Student: How can a nanobody grip a helical surface where greasy isoleucines lie beside charged side chains? That is the problem posed by this site on a Mor transcription activator domain-containing protein from Gammaproteobacteria.

The target sequence is MVIEIIAIIGLNSTMKLIKSFGGTTFPIGKGIRFLGGPNAKRLRTILSDAEIKELSIYFAGVPLYLPRCDRVLREIRNRVFLKEYHAMRQAGASSLKCMRELPPKYGVTDRYGWDLLKKHRELVKSTGSVK

The starting nanobody is QVQLVESGGGLVQAGGSLRLSCAASGFTSSIDIMAWYRQAPGKEREWVAAIITSGGSTKYADSVKGRFTISRDNAKNTVYLQMNSLKPEDTAVYYCYVFDGGDYWGQGTQVTVSA

Modelled complex:
């Protein structure tokens, strides 16, 4: 799961992994056999030895399902978009000003931006808060 | 205006205990991960422990398993690291990490374990 990978190697290294191997199931083994093997060698092109070791400890024997890069980037972009929107609103900007500035900044259409806000507002209402 | 404030670091003898705290404020999105990393002099930063907030699952690096406990106060958005049976190799700057769709790092708190 991507969240668990981020917890171990951080967002930046996780994005390298997704960019290189996204949309695949990546075998993660354990111990010296994995760390000296061809799958660890593939990871060394993008991750440090420490990061590879920590992944092998956490996921040993469980294949990683790595979602496609475009899906992961879209989800992260959307969360950062919403975070900036809320920060601007707290600073006194109108919804109209936010939606004039943020969709172009994040490379989305105005309609997509408004739909994202609508989806977020509905999620907050149904759960009491976005935790 | 996100802030992560670490506390609880210090000097302790081997075998001793410390409790680190990280208070997270200014987050408007739900937090997905709260974690501790550490970096010893001349070494790369390494993961220590994490809480995945959905489901409350906790995970530990092998080097600290059984000695360290990560916990969270949901009401305060505060994560703790209880460190027992400390060893000189645990000496490092300990960093709080939070992920909510963006990543946030604390300033770090020094932990020094003397022989």
């Amino acid at each position: 799961m991507v969240i668990e990978i981020i917890a171990i190697i951080g967002l930046n290294s996780t994005m390298k992994l997704i960019k290189s191997f996204g949309g695949t199931t990546f075998p993660i083994g354990k111990g010296i056999r994995f760390l000296g093997g061809p799958n660890a060698k593939r990871l060394r092109t993008i991750l440090s030895d420490a990061e590879i070791k920590e992944l092998s400890i956490y996921f040993a024997g469980v294949p990683l399902y790595l979602p496609r890069c475009d899906r992961v980037l879209r989800e992260i972009r959307n969360r950062v978009f919403l975070k900036e929107y809320h920060a601007m609103r707290q600073a006194g900007a109108s919804s109209l000003k936010c939606m004039r500035e943020l969709p172009p900044k994040y490379g989305v259409t105005d309609r997509y931006g408004w739909d994202l806000l609508k989806k977020h507002r509905e999620l907050v209402k149904s759960t009491g808060s976005v935790k | 205006q996100v802030q992560l404030v670490e506390s609880g670091g210090g000097l302790v003898q081997a075998g001793g205990s410390l409790r680190l705290s990280c208070a997270a404020s200014g987050f408007t999105s739900s937090i997905d991960i709260m974690a501790w990393y550490r970096q010893a002099p001349g070494k790369e930063r390494e993961w220590v422990a994490a809480i995945i907030t959905s489901g409350g699952s906790t995970k530990y690096a092998d080097s600290v398993k059984g000695r360290f406990t990560i916990s969270r106060d949901n009401a305060k958005n505060t994560v703790y690291l209880q460190m027992n049976s400390l060893k000189p190799e645990d000496t490092a700057v300990y960093y709080c990490y939070v992920f909510d769709g963006g990543d946030y790092w604390g300033q770090g708190t020094q932990v020094t374990v003397s022989a």

Tutor: It has to cover the nonpolar patches without stranding polar groups away from water. All structures and binding outcomes here are computed estimates, and none has been measured. Numbering runs sequentially along each chain, without an antibody scheme. Mutations are always in the binder, and the parent is the best design so far.

Student: How should S30G+A50I rank against the starting design in predicted binding?

Tutor: Below it. The backbone of binder S30, in CDR1, hydrogen-bonds to target R79, while A50 in CDR2 grazes target A7. The variant has no reliable pose. Glycine may loosen the loop or isoleucine may crowd the helix, but their effects cannot be separated.

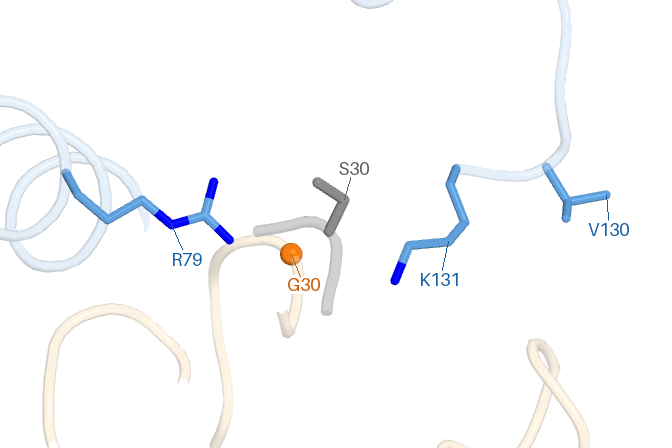
S30G near target R79, V130 and K131, with the old side chain gray, the new one orange and target residues blue. In every panel, a dashed line is a polar contact in that particular model; a bond that most other predictions lack is treated as absent in the text.

Student: Is predicted binding enhanced by T53E?

Tutor: Yes, and this becomes the parent. Neither residue at this CDR2 position touches the target steadily, so the effect seems indirect. Binder S30 and D32 gain a hydrogen bond and a salt bridge, respectively, to target K83, while D100 and Y104 each lose a hydrogen bond. Extra negative charge may suit the target's basic R79 and K83.

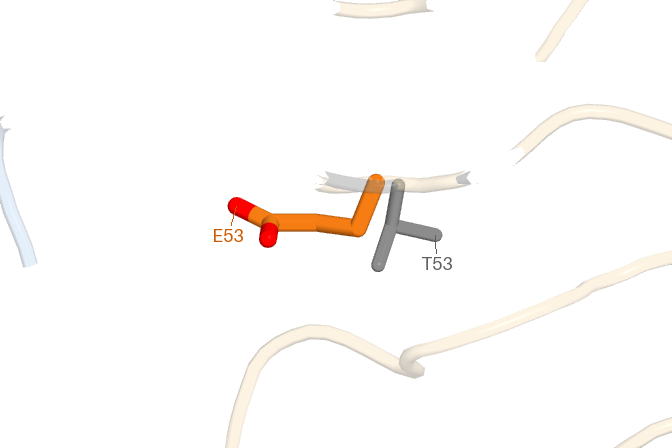
T53E, with the old binder laid onto the new pose and no target residue close enough to draw.

Student: Would you expect F99R to loosen the binder's hold?

Tutor: Yes, it is predicted to loosen greatly. Binder F99, in CDR3, rests against target I6, L11 and I76. Arginine brings a charge to that oily patch, which probably explains why no convincing pose emerges.

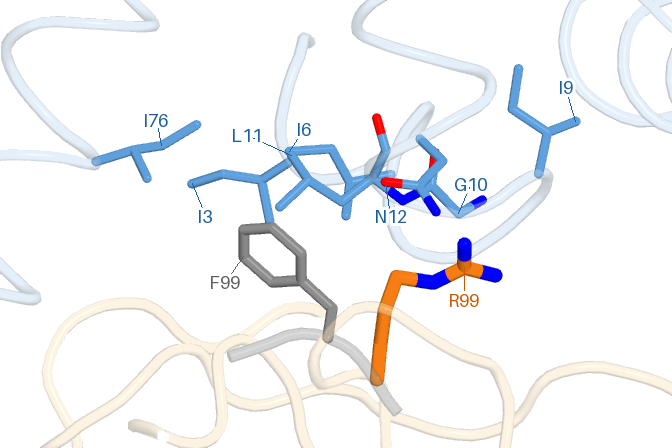
F99R among target I3, I6, L11 and I76.

Student: Does G101E outperform the parent?

Tutor: No, its computed binding is far worse, with no dependable pose. Binder G101 in CDR3 just brushes target I76 and V80. Glutamate probably finds little room there, and those side chains cannot satisfy its charge.

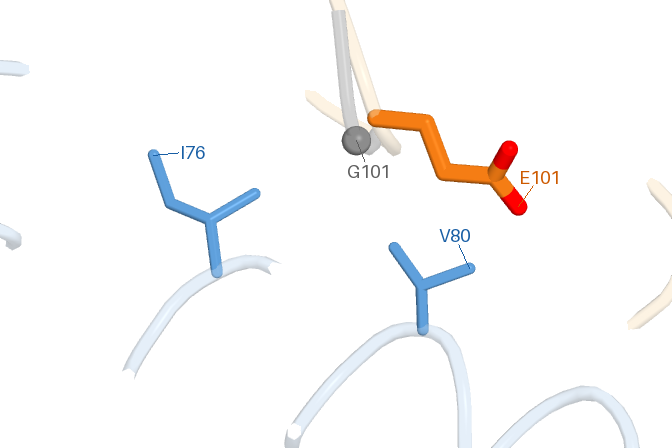
G101E beside target I76 and V80.

Student: Should I expect F99Y to leave binding intact, or change it?

Tutor: Change it for the worse, by prediction. Tyrosine keeps target I6 and L11 but loses I76, and new contacts from binder T28 to target A87 and binder D103 to target N12 don't compensate. The hydroxyl seems unwelcome in so nonpolar a spot.

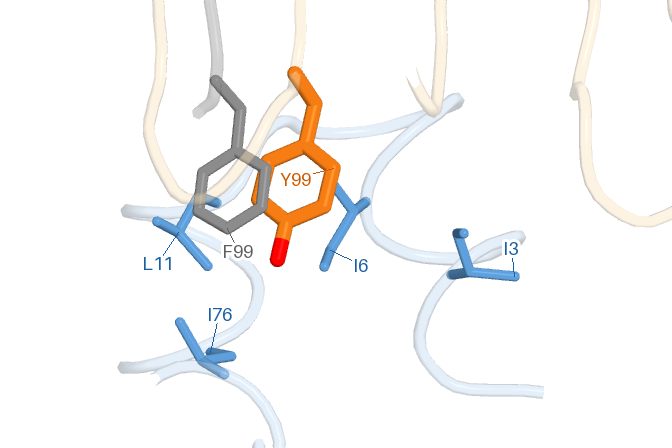
F99Y with target I3, I6, L11 and I76.

Student: After F99L, does the binder bind more or less avidly?

Tutor: Much less avidly, the predictions suggest, and its placement becomes uncertain. Being hydrophobic is apparently not enough: spanning target I6, L11 and I76 may take phenylalanine's broad, flat ring.

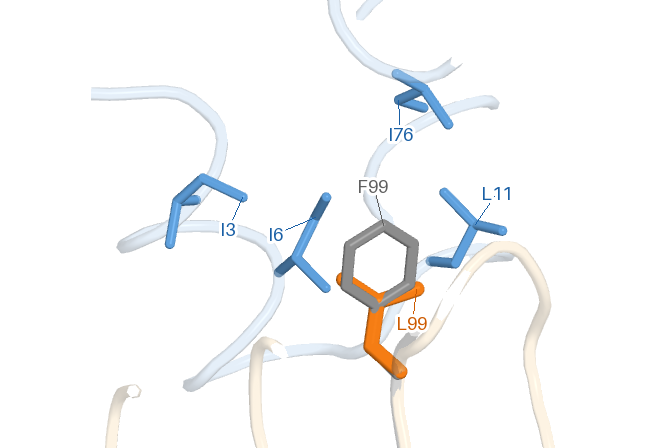
F99L laid onto the parent's pose, with target I3, I6, L11 and I76.

Student: Where does S29G+D103E rank against the parent?

Tutor: Above it in predicted binding, so both mutations carry forward. Binder S29 in CDR1 only skimmed target K83, and glycine has no steady contact. In CDR3, E103 lies against target L11 as aspartate did, and adds a hydrogen bond to its backbone. Binder K59 also gains target E4, while D62 loses target I57. Glutamate's reach may help, though neither mutation is isolated here.

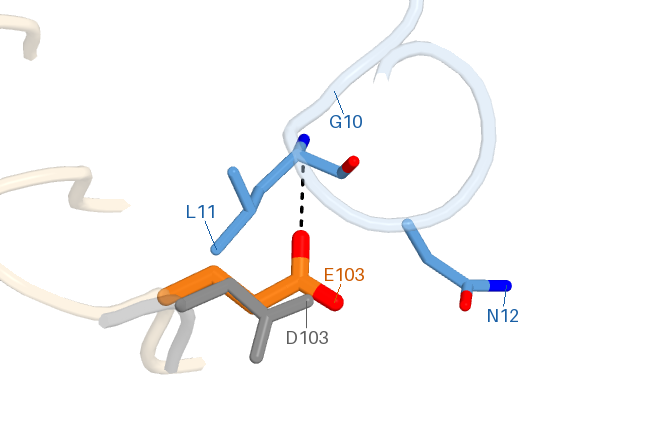
D103E beside target G10, L11 and N12.

Student: Does E103K enhance binding?

Tutor: No, predicted binding is greatly diminished, and no trustworthy pose remains. Binder E103 presumably accepts its hydrogen bond from a backbone NH of target L11. Lysine reverses the charge and can only donate.

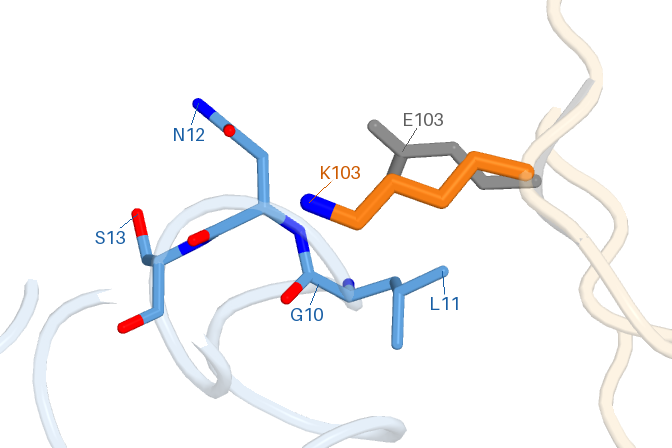
E103K laid onto the parent's pose, near target G10, L11, N12 and S13.

Student: Would A50N loosen the hold?

Tutor: Yes, sharply in the modelling. Asparagine sits against target A7 as alanine does, but binder W47 loses its hydrogen bond to that residue's backbone and I52 loses its packing there. Binder Y37 takes up a bond to A7, while binder E46 approaches the like-charged target E54. A larger, polar group seems to unsettle a close fit.

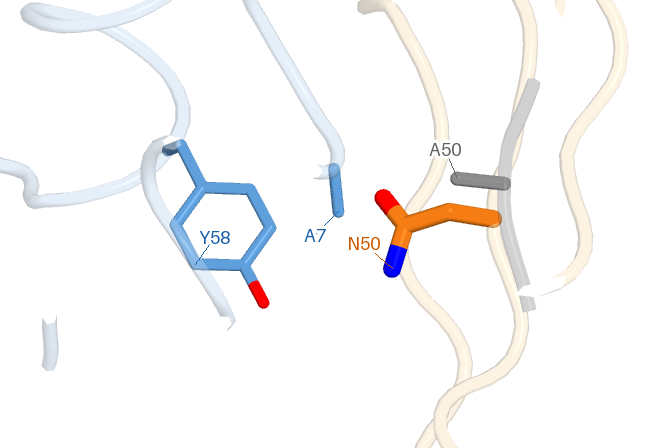
A50N with target A7 and Y58.

Student: Does I31L+D32S outperform the parent?

Tutor: No, it is predicted to underperform badly, without a credible pose. In CDR1, binder I31 scarcely meets target K83, whereas D32 forms salt bridges with both R79 and K83. Losing that charge is the likelier cause, but leucine may contribute.

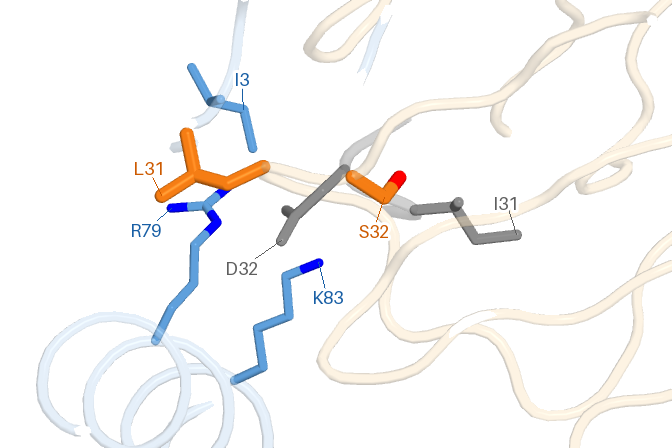
I31L+D32S laid onto the parent's pose, with target I3, R79 and K83.

Student: Should Y97D leave binding intact, or change it?

Tutor: Expect a large change for the worse. Binder Y97, at the start of CDR3, covers target G10 and hydrogen-bonds to the backbone of L11. Aspartate is probably too short for either job, and the variant cannot be placed with confidence.

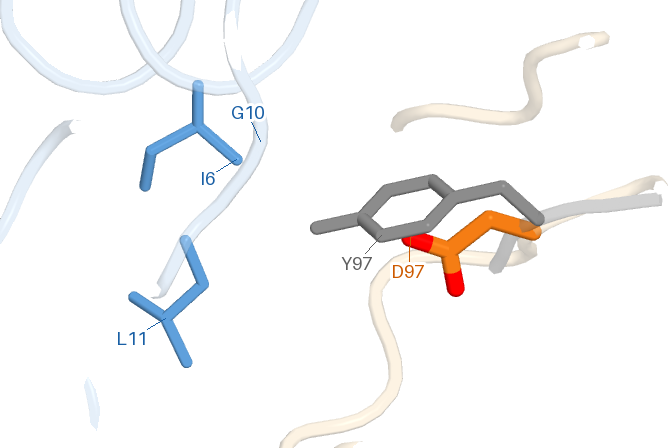
Y97D laid onto the parent's pose, near target I6, G10 and L11.

Student: With I52V, is binding more or less avid?

Tutor: Apparently neither: predicted binding is about the same, and the parent stays. Binder I52 in CDR2 presses on target E4 and A7, while valine only brushes those and I3. That close packing seems to contribute little.

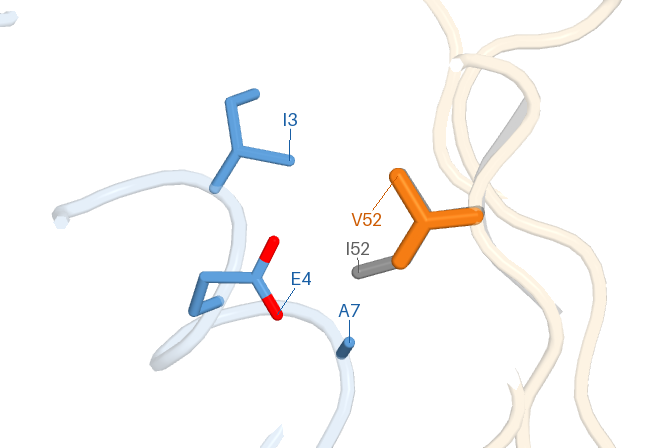
I52V near target I3, E4 and A7.

Student: How should S30Y rank?

Tutor: Below the parent in computed binding. The backbone hydrogen bond from binder S30 to target K83 disappears, tyrosine finds no steady partner, and binder K59 loses target E4. The bulky ring may shift the loop.

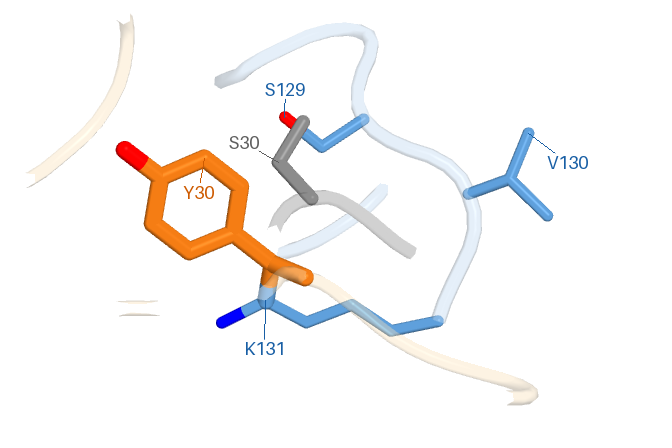
S30Y, with the old binder laid onto the new pose, near target S129, V130 and K131.

Student: Is binding enhanced by A50F+E103D?

Tutor: No, it is predicted to fall steeply. Binder F50 reaches target I8 and Y58 as well as A7, and D103 hydrogen-bonds to the backbone of target L11 and N12. Yet binder W47 loses its bond to target A7, and I52 loses target E4 and A7. The ring may wedge its neighbors away, though either mutation could be responsible. New contacts need not mean a better fit.

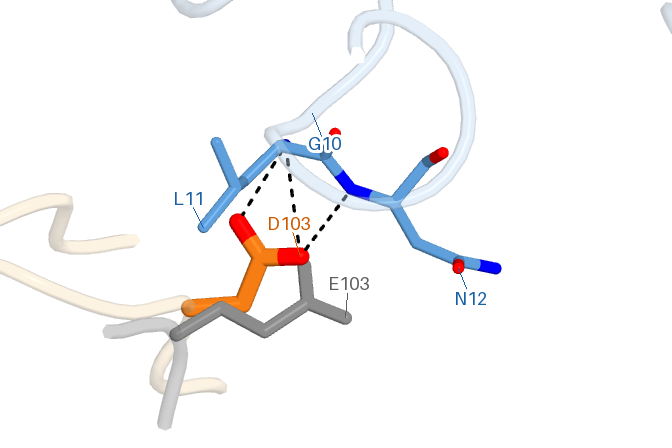
E103D beside target G10, L11 and N12.

Student: Would you expect E103S to loosen the hold?

Tutor: Yes, the modelled hold is far looser. Serine still touches target L11 but lacks the backbone hydrogen bond, and binder A50 and K59 lose target A7 and E4, respectively. Taken with the lysine result, this suggests that the position wants an acid with some reach.

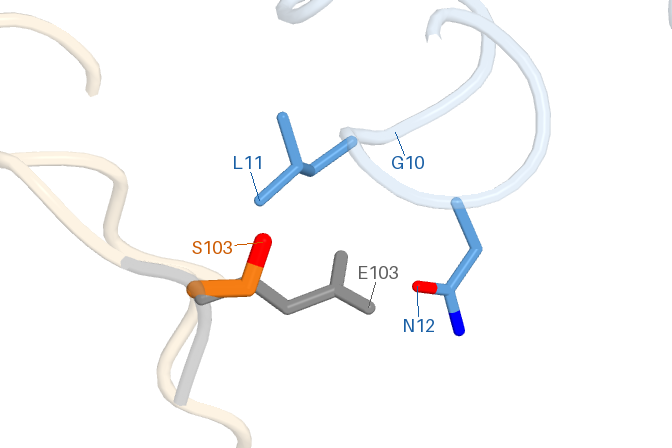
E103S beside target G10, L11 and N12.

Student: Does Y97M outperform the parent?

Tutor: No, it falls far short in the predictions. Methionine merely grazes target I6, giving up tyrosine's packing on G10 and its bond to L11. As with aspartate, the ring and its hydroxyl are gone, and both may matter.

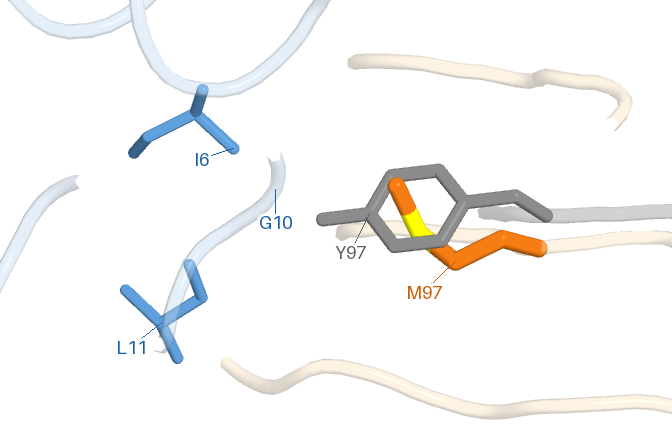
Y97M near target I6, G10 and L11.

Student: Does G101S+E103D leave binding intact, or change it?

Tutor: It changes predicted binding much for the worse. Binder S101 now leans on target V80, D103 touches target L11 without the hydrogen bond, and F99 loses target I3 and I76. Even a small side chain at 101 might displace CDR3, but the shortened acid could also be to blame.

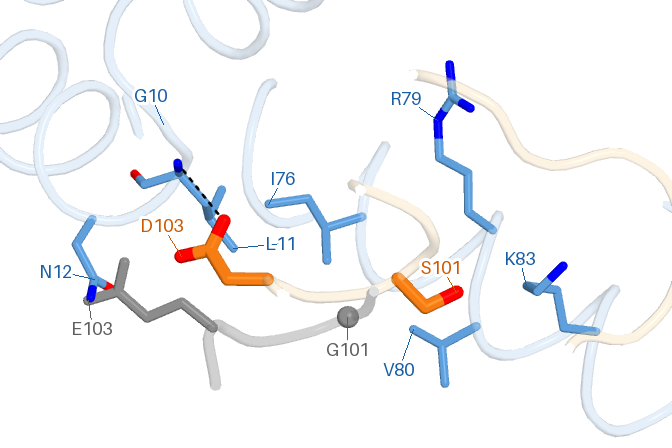
G101S+E103D with target G10, L11, N12, I76, R79, V80 and K83.

Student: After D100H, does the binder bind more or less avidly?

Tutor: More avidly, by prediction, so it is kept. Binder D100 in CDR3 formed a salt bridge with target K83, whereas histidine lies against both V80 and K83. Binder E53 now pairs with K83, D32 packs against it, and T28 reaches target E84, although Y97 loses target G10. The ring plausibly covers nonpolar surface while other acids attend to the lysine.

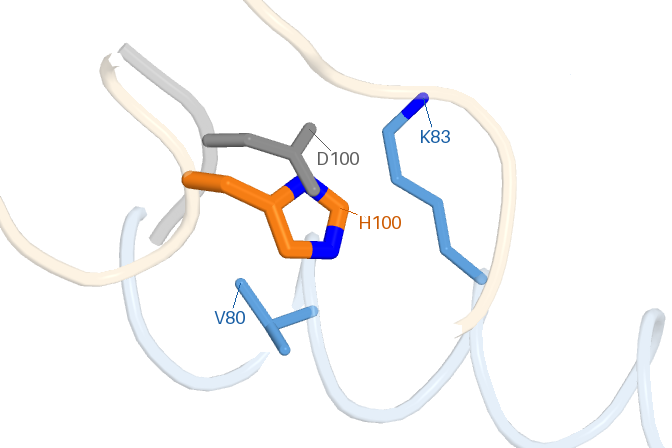
D100H against target V80 and K83.

Student: Which design is best overall?

Tutor: The one carrying S29G+T53E+D100H+D103E. Its predicted binding is far better than the starting design's, and its interface is modelled with confidence.

Its sequence is QVQLVESGGGLVQAGGSLRLSCAASGFTGSIDIMAWYRQAPGKEREWVAAIIESGGSTKYADSVKGRFTISRDNAKNTVYLQMNSLKPEDTAVYYCYVFHGGEYWGQGTQVTVSA

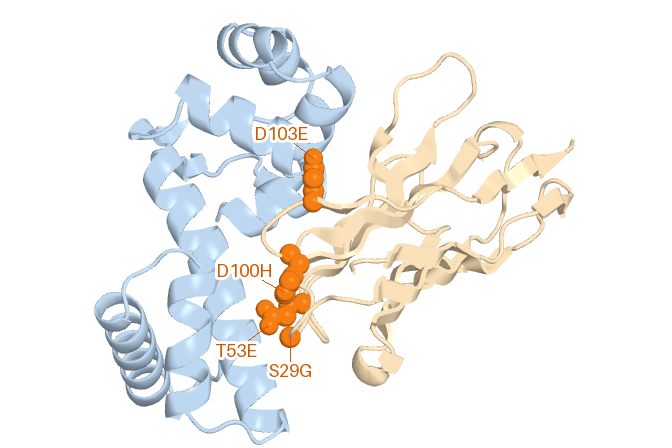
The final complex, with the target pale blue, the binder pale orange and side chains that differ from the start as orange spheres.

Student: So what does this target want from a binder?

Tutor: The predictions favor a fitted nonpolar core with well-placed polar partners around it. Binder F99 suits target I6, L11 and I76 better than arginine, tyrosine or leucine does. The backbone of target L11 is best served by binder Y97 and E103. Target R79 and K83 pair with the binder's acids D32 and E53, leaving H100 to cover target V80 and K83. Binder I33, W47 and K59 extend the packing across target I3, A7, I8 and Y58, although those three positions were never varied.

The predictions also favor keeping binder A50 and G101 small and retaining S30, while position 52 tolerates valine. They argue against charge in the hydrophobic patch, bulk at close approaches, loss of the tyrosine at 97, and lysine or serine at 103.